Side-chain replacements in a minibinder against an NAD(P)H-dependent oxidoreductase

The target is an NAD(P)H-dependent oxidoreductase from an Actinomycetota bacterium, with the sequence: MSLPTFLTVSGSLRAGSFNTAILEHFAQFASGKGDVVRTNAVGQLPLYNQDLDTDTPPAAVATARAEIAASDFVVVATPEYNYGIPGPLKNWFDWMSRPYGAHVFLGKKVFIIGSAPSPRGGKNAVEYLRLGFTAIQAVVVGDEVLLPNIHETLNATQSGDDATLTALFAHILESCQ

The starting binder is: SLEDIANAKSLQELQQVEQEFSQEWTQRAHEIFQEAAENGFKFSPEIGQKYRELYQEFNQFYDEFDAKAQEFQ

All structures and binding outcomes described here are predictions, with no experimental measurement behind them.

The first mutant is Q23K/F43W/N59K. In the starting binder, Q23 on helix 2 hydrogen-bonds to target N149 and E152, the loop residue F43 rests on target H171, and N59 on helix 3 lies against target K123. The mutant is predicted to bind more tightly and becomes the reference, the design on which later mutants are built and against which they are judged. W43 keeps the H171 contact and a backbone hydrogen bond to target E174, and adds a hydrogen bond to target D143. K23 only grazes N149, while K59 stays against K123. The indole NH, a donor that phenylalanine lacks, plausibly helps, although the replacements are not tested separately.

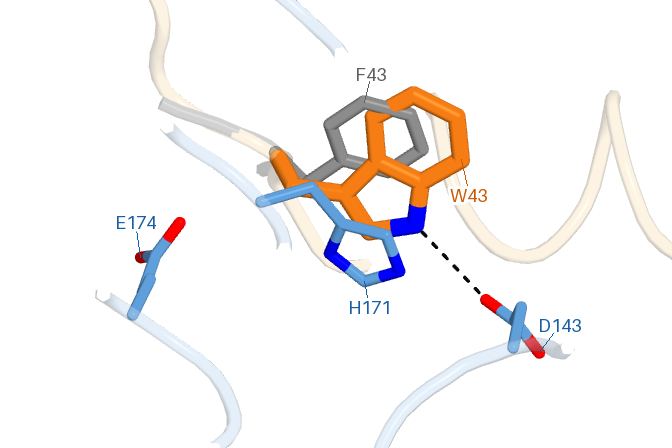
F43W beside target D143, H171 and E174, with the old side chain in gray, the new one in orange and target residues in blue. Throughout, dashed lines are the polar contacts of just the one model drawn; the discussion ignores those that don't recur across predictions.

In E18R/K42D/K59R, the replaced E18 on helix 2 packs against target P119, K42 in the loop brushes target E174, and K59 touches target K123. This mutant is expected to be a much weaker binder, and no reliable pose emerges. Charge repulsion is a possible cause, since arginine at 18 would lie near target R120 and aspartate at 42 near E174.

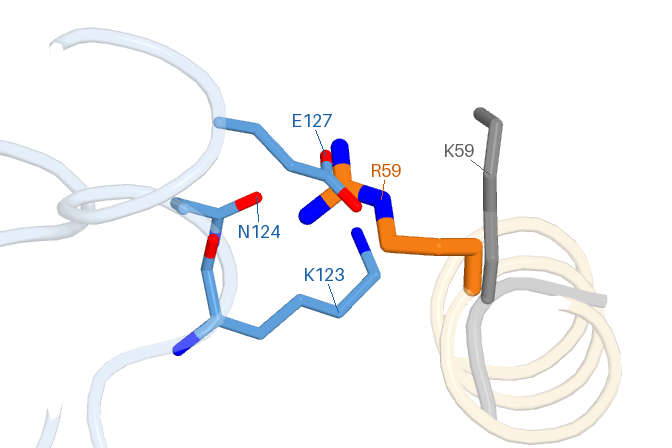
K59R laid onto the reference pose, with target K123, N124 and E127.

W25Y/F58M changes two aromatic residues: W25 on helix 2 covers target P148, and F58 on helix 3 spans target R120, K123, L146 and P148. The pair is predicted to destabilize the complex. Y25 retains P148 and hydrogen-bonds to the L146 backbone, but M58 packs only on L146. A flexible methionine probably covers this patch less well than a flat ring.

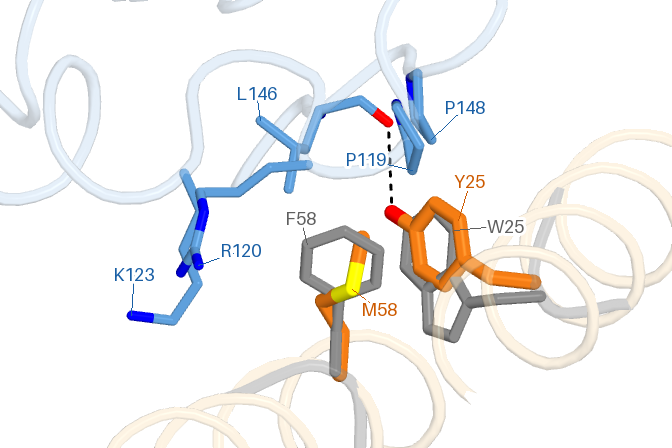
F58M and W25Y with target P119, R120, K123, L146 and P148.

T26L/F58M combines the same methionine with a replacement of T26, which hydrogen-bonds from helix 2 to target N149. It is predicted to bind far more weakly. L26 reaches target P148 but cannot make the hydrogen bond, M58 merely skims its neighbours, and binder K59 leaves target K123. Losing a polar contact likely compounds the loss of the ring.

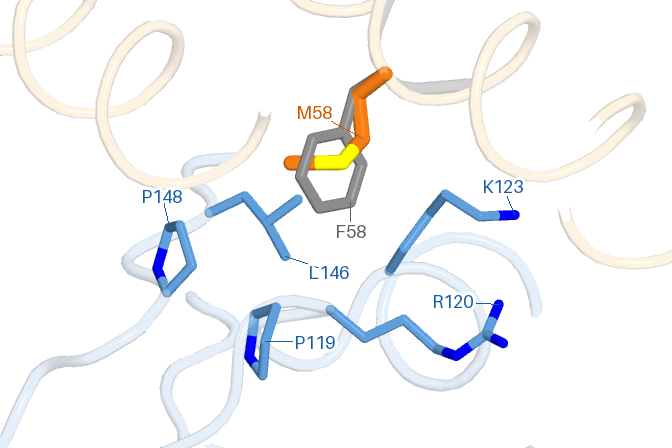
F58M among target P119, R120, K123, L146 and P148.

E18I/K23Y alters E18, against target P119, and K23, which has only a marginal contact with target N149. A markedly weaker binder is expected. Y23 packs on target N149 and E152, but I18 scarcely reaches P119, and binder Y62 loses its hydrogen bond to the backbone of target R120. The new packing may not compensate for a looser hold on that target loop.

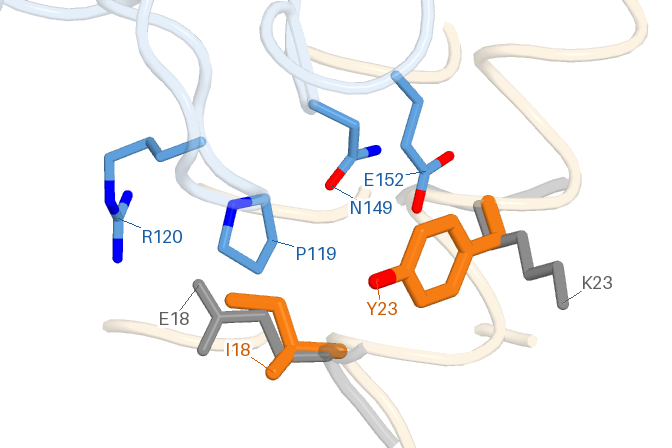
K23Y and E18I with target P119, R120, N149 and E152.

W25F/F41Y replaces W25, over target P148, and the loop residue F41, which lies on target T166 and A167. Predicted binding is essentially unchanged, and the reference is retained. Both new rings keep the partners of the old ones, suggesting that the indole at 25 is dispensable and that a hydroxyl at 41 is tolerated.

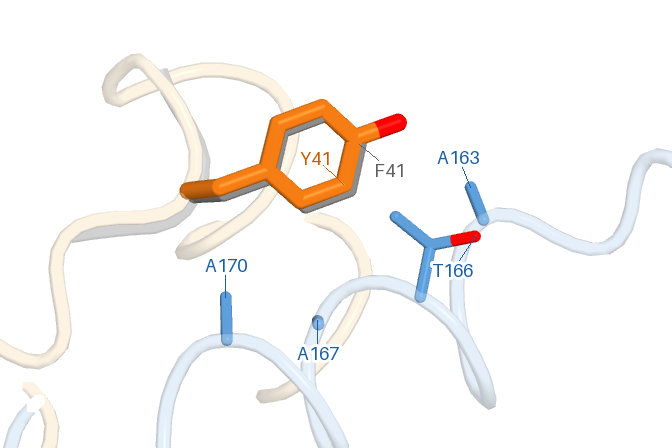
F41Y with target A163, T166, A167 and A170.

In E18L/K59E, the outgoing side chains touch target P119 and K123, respectively. The replacements are predicted to destabilize the complex greatly. Both contacts survive, but E59 now sits close to target E127. Repulsion between these carboxylates is a likely cause, and removing the negative charge at 18 may contribute.

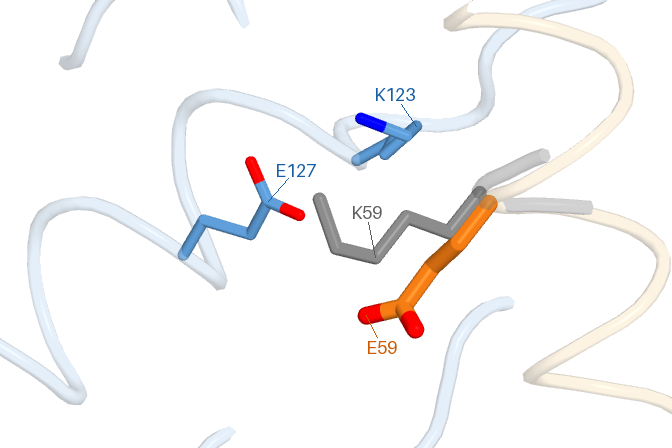
K59E with target K123 and E127.

H30F/F41W enlarges F41, on target T166 and A167, and replaces H30 on helix 2, which hydrogen-bonds to target T153 and packs on T153 and T164. The mutant is predicted to bind more weakly. F30 additionally reaches target L147 and W41 reaches target A170, but the hydrogen bond is gone and binder Y62 withdraws from target K123. Added hydrophobic bulk seems a poor exchange for a polar group at 30.

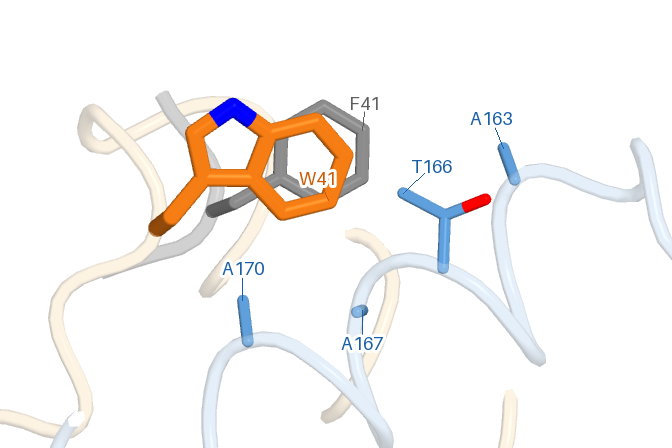
F41W with target A163, T166, A167 and A170.

S22Y/W25M/F58Y involves W25 and F58, which share target P148, and S22 on helix 2, which hydrogen-bonds to target N149 and the P119 backbone. It is expected to be a far weaker binder and cannot be placed with confidence. Tyrosine may be too large for the serine's site, although the other replacements could also be responsible.

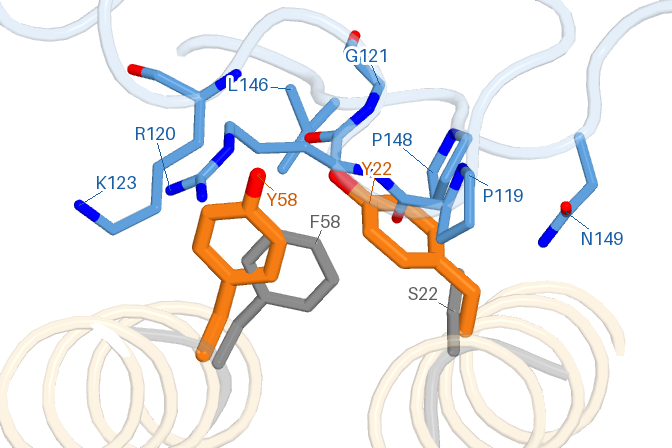
F58Y and S22Y laid onto the reference pose, with target P119, R120, K123, L146, P148 and N149.

W43F/F58Y removes the indole that bonds to target D143 and adds a hydroxyl to the ring lying across target R120, K123, L146 and P148. Much weaker binding is predicted, again without a dependable pose. Since the starting binder docks with F43, suspicion falls mainly on Y58, whose hydroxyl may lack room or a partner.

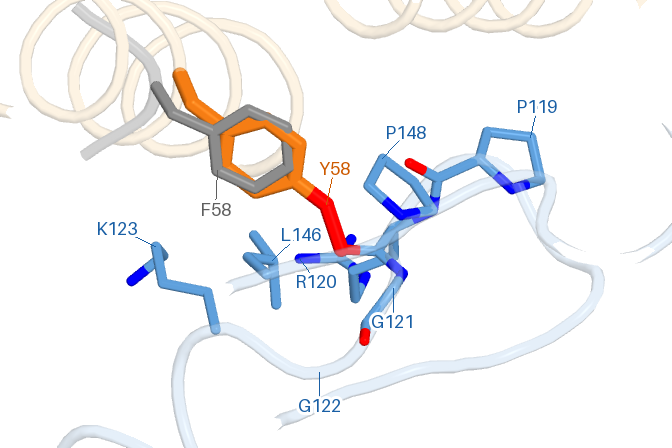
F58Y with target P119, R120, G121, G122, K123, L146 and P148.

H30T/A36W shortens H30, the hydrogen-bond partner of target T153, and enlarges A36, which lies on helix 2 just within reach of target A167. This combination is predicted to destabilize the complex severely, leaving its geometry uncertain. Threonine may be too short to reach a partner, and tryptophan may collide with the target helix.

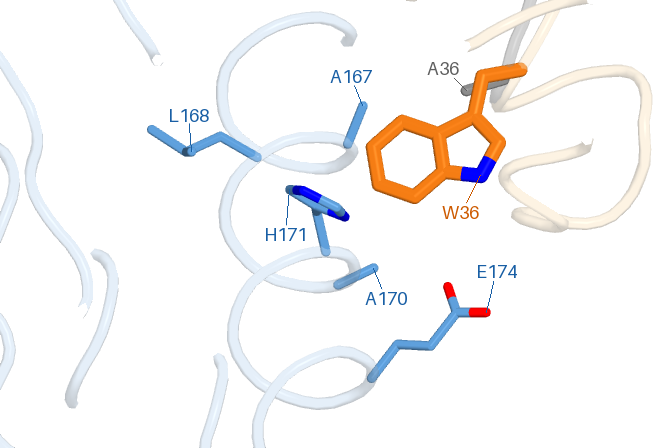
A36W with target A167, L168, A170, H171 and E174.

F33Q/F65V replaces F33, which packs from helix 2 onto target T164, A167 and L168, and F65, which barely reaches target R120 from helix 3. The result is expected to be a weaker binder. Q33 loses A167, V65 remains peripheral, and binder E18 and Y62 lose contacts with target P119 and R120, respectively. An amide probably suits the largely nonpolar surface at 33 less well than a ring.

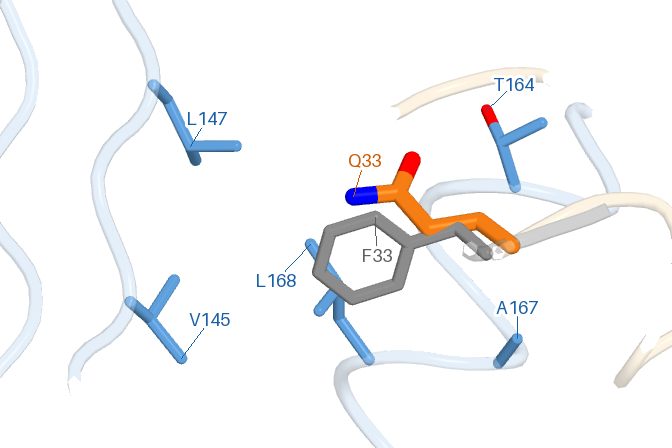
F33Q with target V145, L147, T164, A167 and L168.

E18K/A37L/F41R changes E18 at target P119, A37 on helix 2, which grazes target A163 and A167, and F41 at target T166 and A167. The mutant is predicted to bind much more weakly and has no convincing pose. Lysine near target R120, crowding at 37 and a charge on the hydrophobic patch at 41 are all plausible causes.

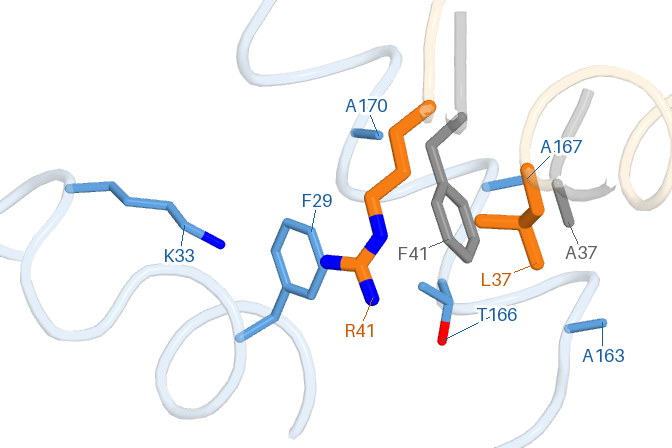
F41R and A37L with target F29, K33, A163, T166, A167 and A170.

F41L/Y55T removes two rings: F41, on target T166 and A167, and Y55 on helix 3, which packs on target L146 and hydrogen-bonds to target E127. These replacements are predicted to stabilize the complex, and the mutant becomes the reference. L41 packs on T166 and A170, T55 makes only faint contact, and binder K59 gains a salt bridge to target E144. Leucine may fit the helix surface better, while the smaller T55 may let the lysine reach its partner.

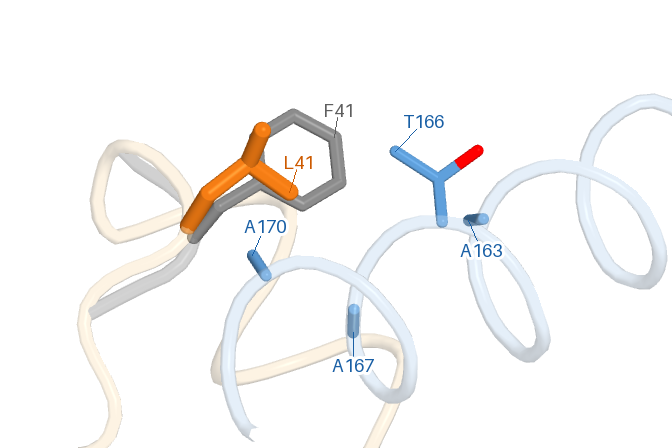
F41L with target A163, T166, A167 and A170.

H30K/Y62L replaces H30, which touches target T153 and T164, and Y62 on helix 3, which packs on target R120 and K123 and hydrogen-bonds to the backbone of P119 and R120. It is expected to be a stronger binder and is adopted as the reference. K30 hydrogen-bonds to the backbone of target D161 and packs on D162, while L62 keeps the packing without the hydrogen bonds. Binder E18 now forms a salt bridge with R120, and K59 adds one with target E127. Better charge pairing probably outweighs the lost bonds, though neither replacement can be credited alone.

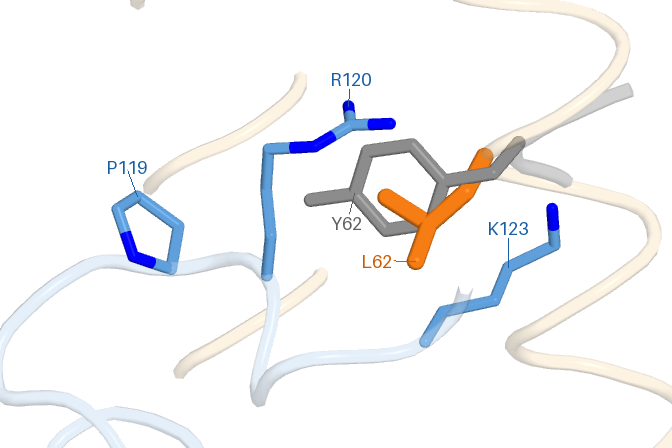
Y62L with target P119, R120 and K123.

This design, Q23K/H30K/F41L/F43W/Y55T/N59K/Y62L, is the best overall. Its interface is confidently modelled, and it is predicted to bind far more tightly than the starting binder. Its sequence is: SLEDIANAKSLQELQQVEQEFSKEWTQRAKEIFQEAAENGLKWSPEIGQKYRELTQEFKQFLDEFDAKAQEFQ

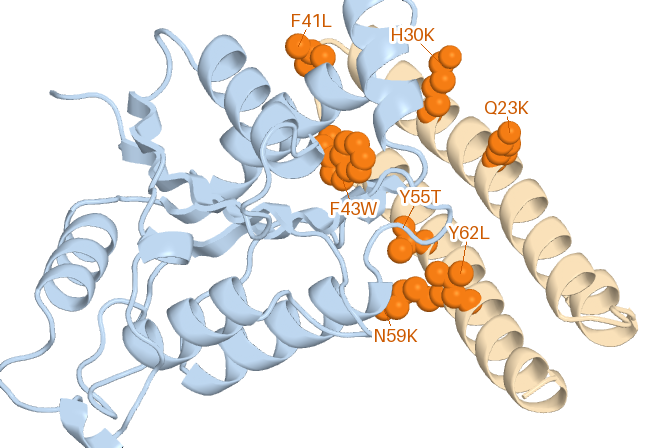
The final complex, with the target in pale blue, the binder in pale orange and side chains that differ from the start as orange spheres.

The predictions favor a hydrophobic contact surface bordered by matched charges, though the evidence for each position comes from combined replacements. On the binder, they favor phenylalanine at 58 and an aromatic ring at 25 over target P148, phenylalanine at 33 on target A167 and L168, and tryptophan at 43 between target H171 and D143. Leucine suits 41 and 62, and threonine suffices at 55. Small hydroxyl side chains at 22 and 26 engage target N149, while Y51 and R52, never varied, hold target D143. Acidic residues at 18 and 66 pair with target R120, lysine at 59 with target E127 and E144, and lysine at 30 reaches the target loop at D161 and D162. The predictions argue against giving up E18 or F58, placing an acid at 59 or a charge at 41, and adding bulk at 22, 36 or 37.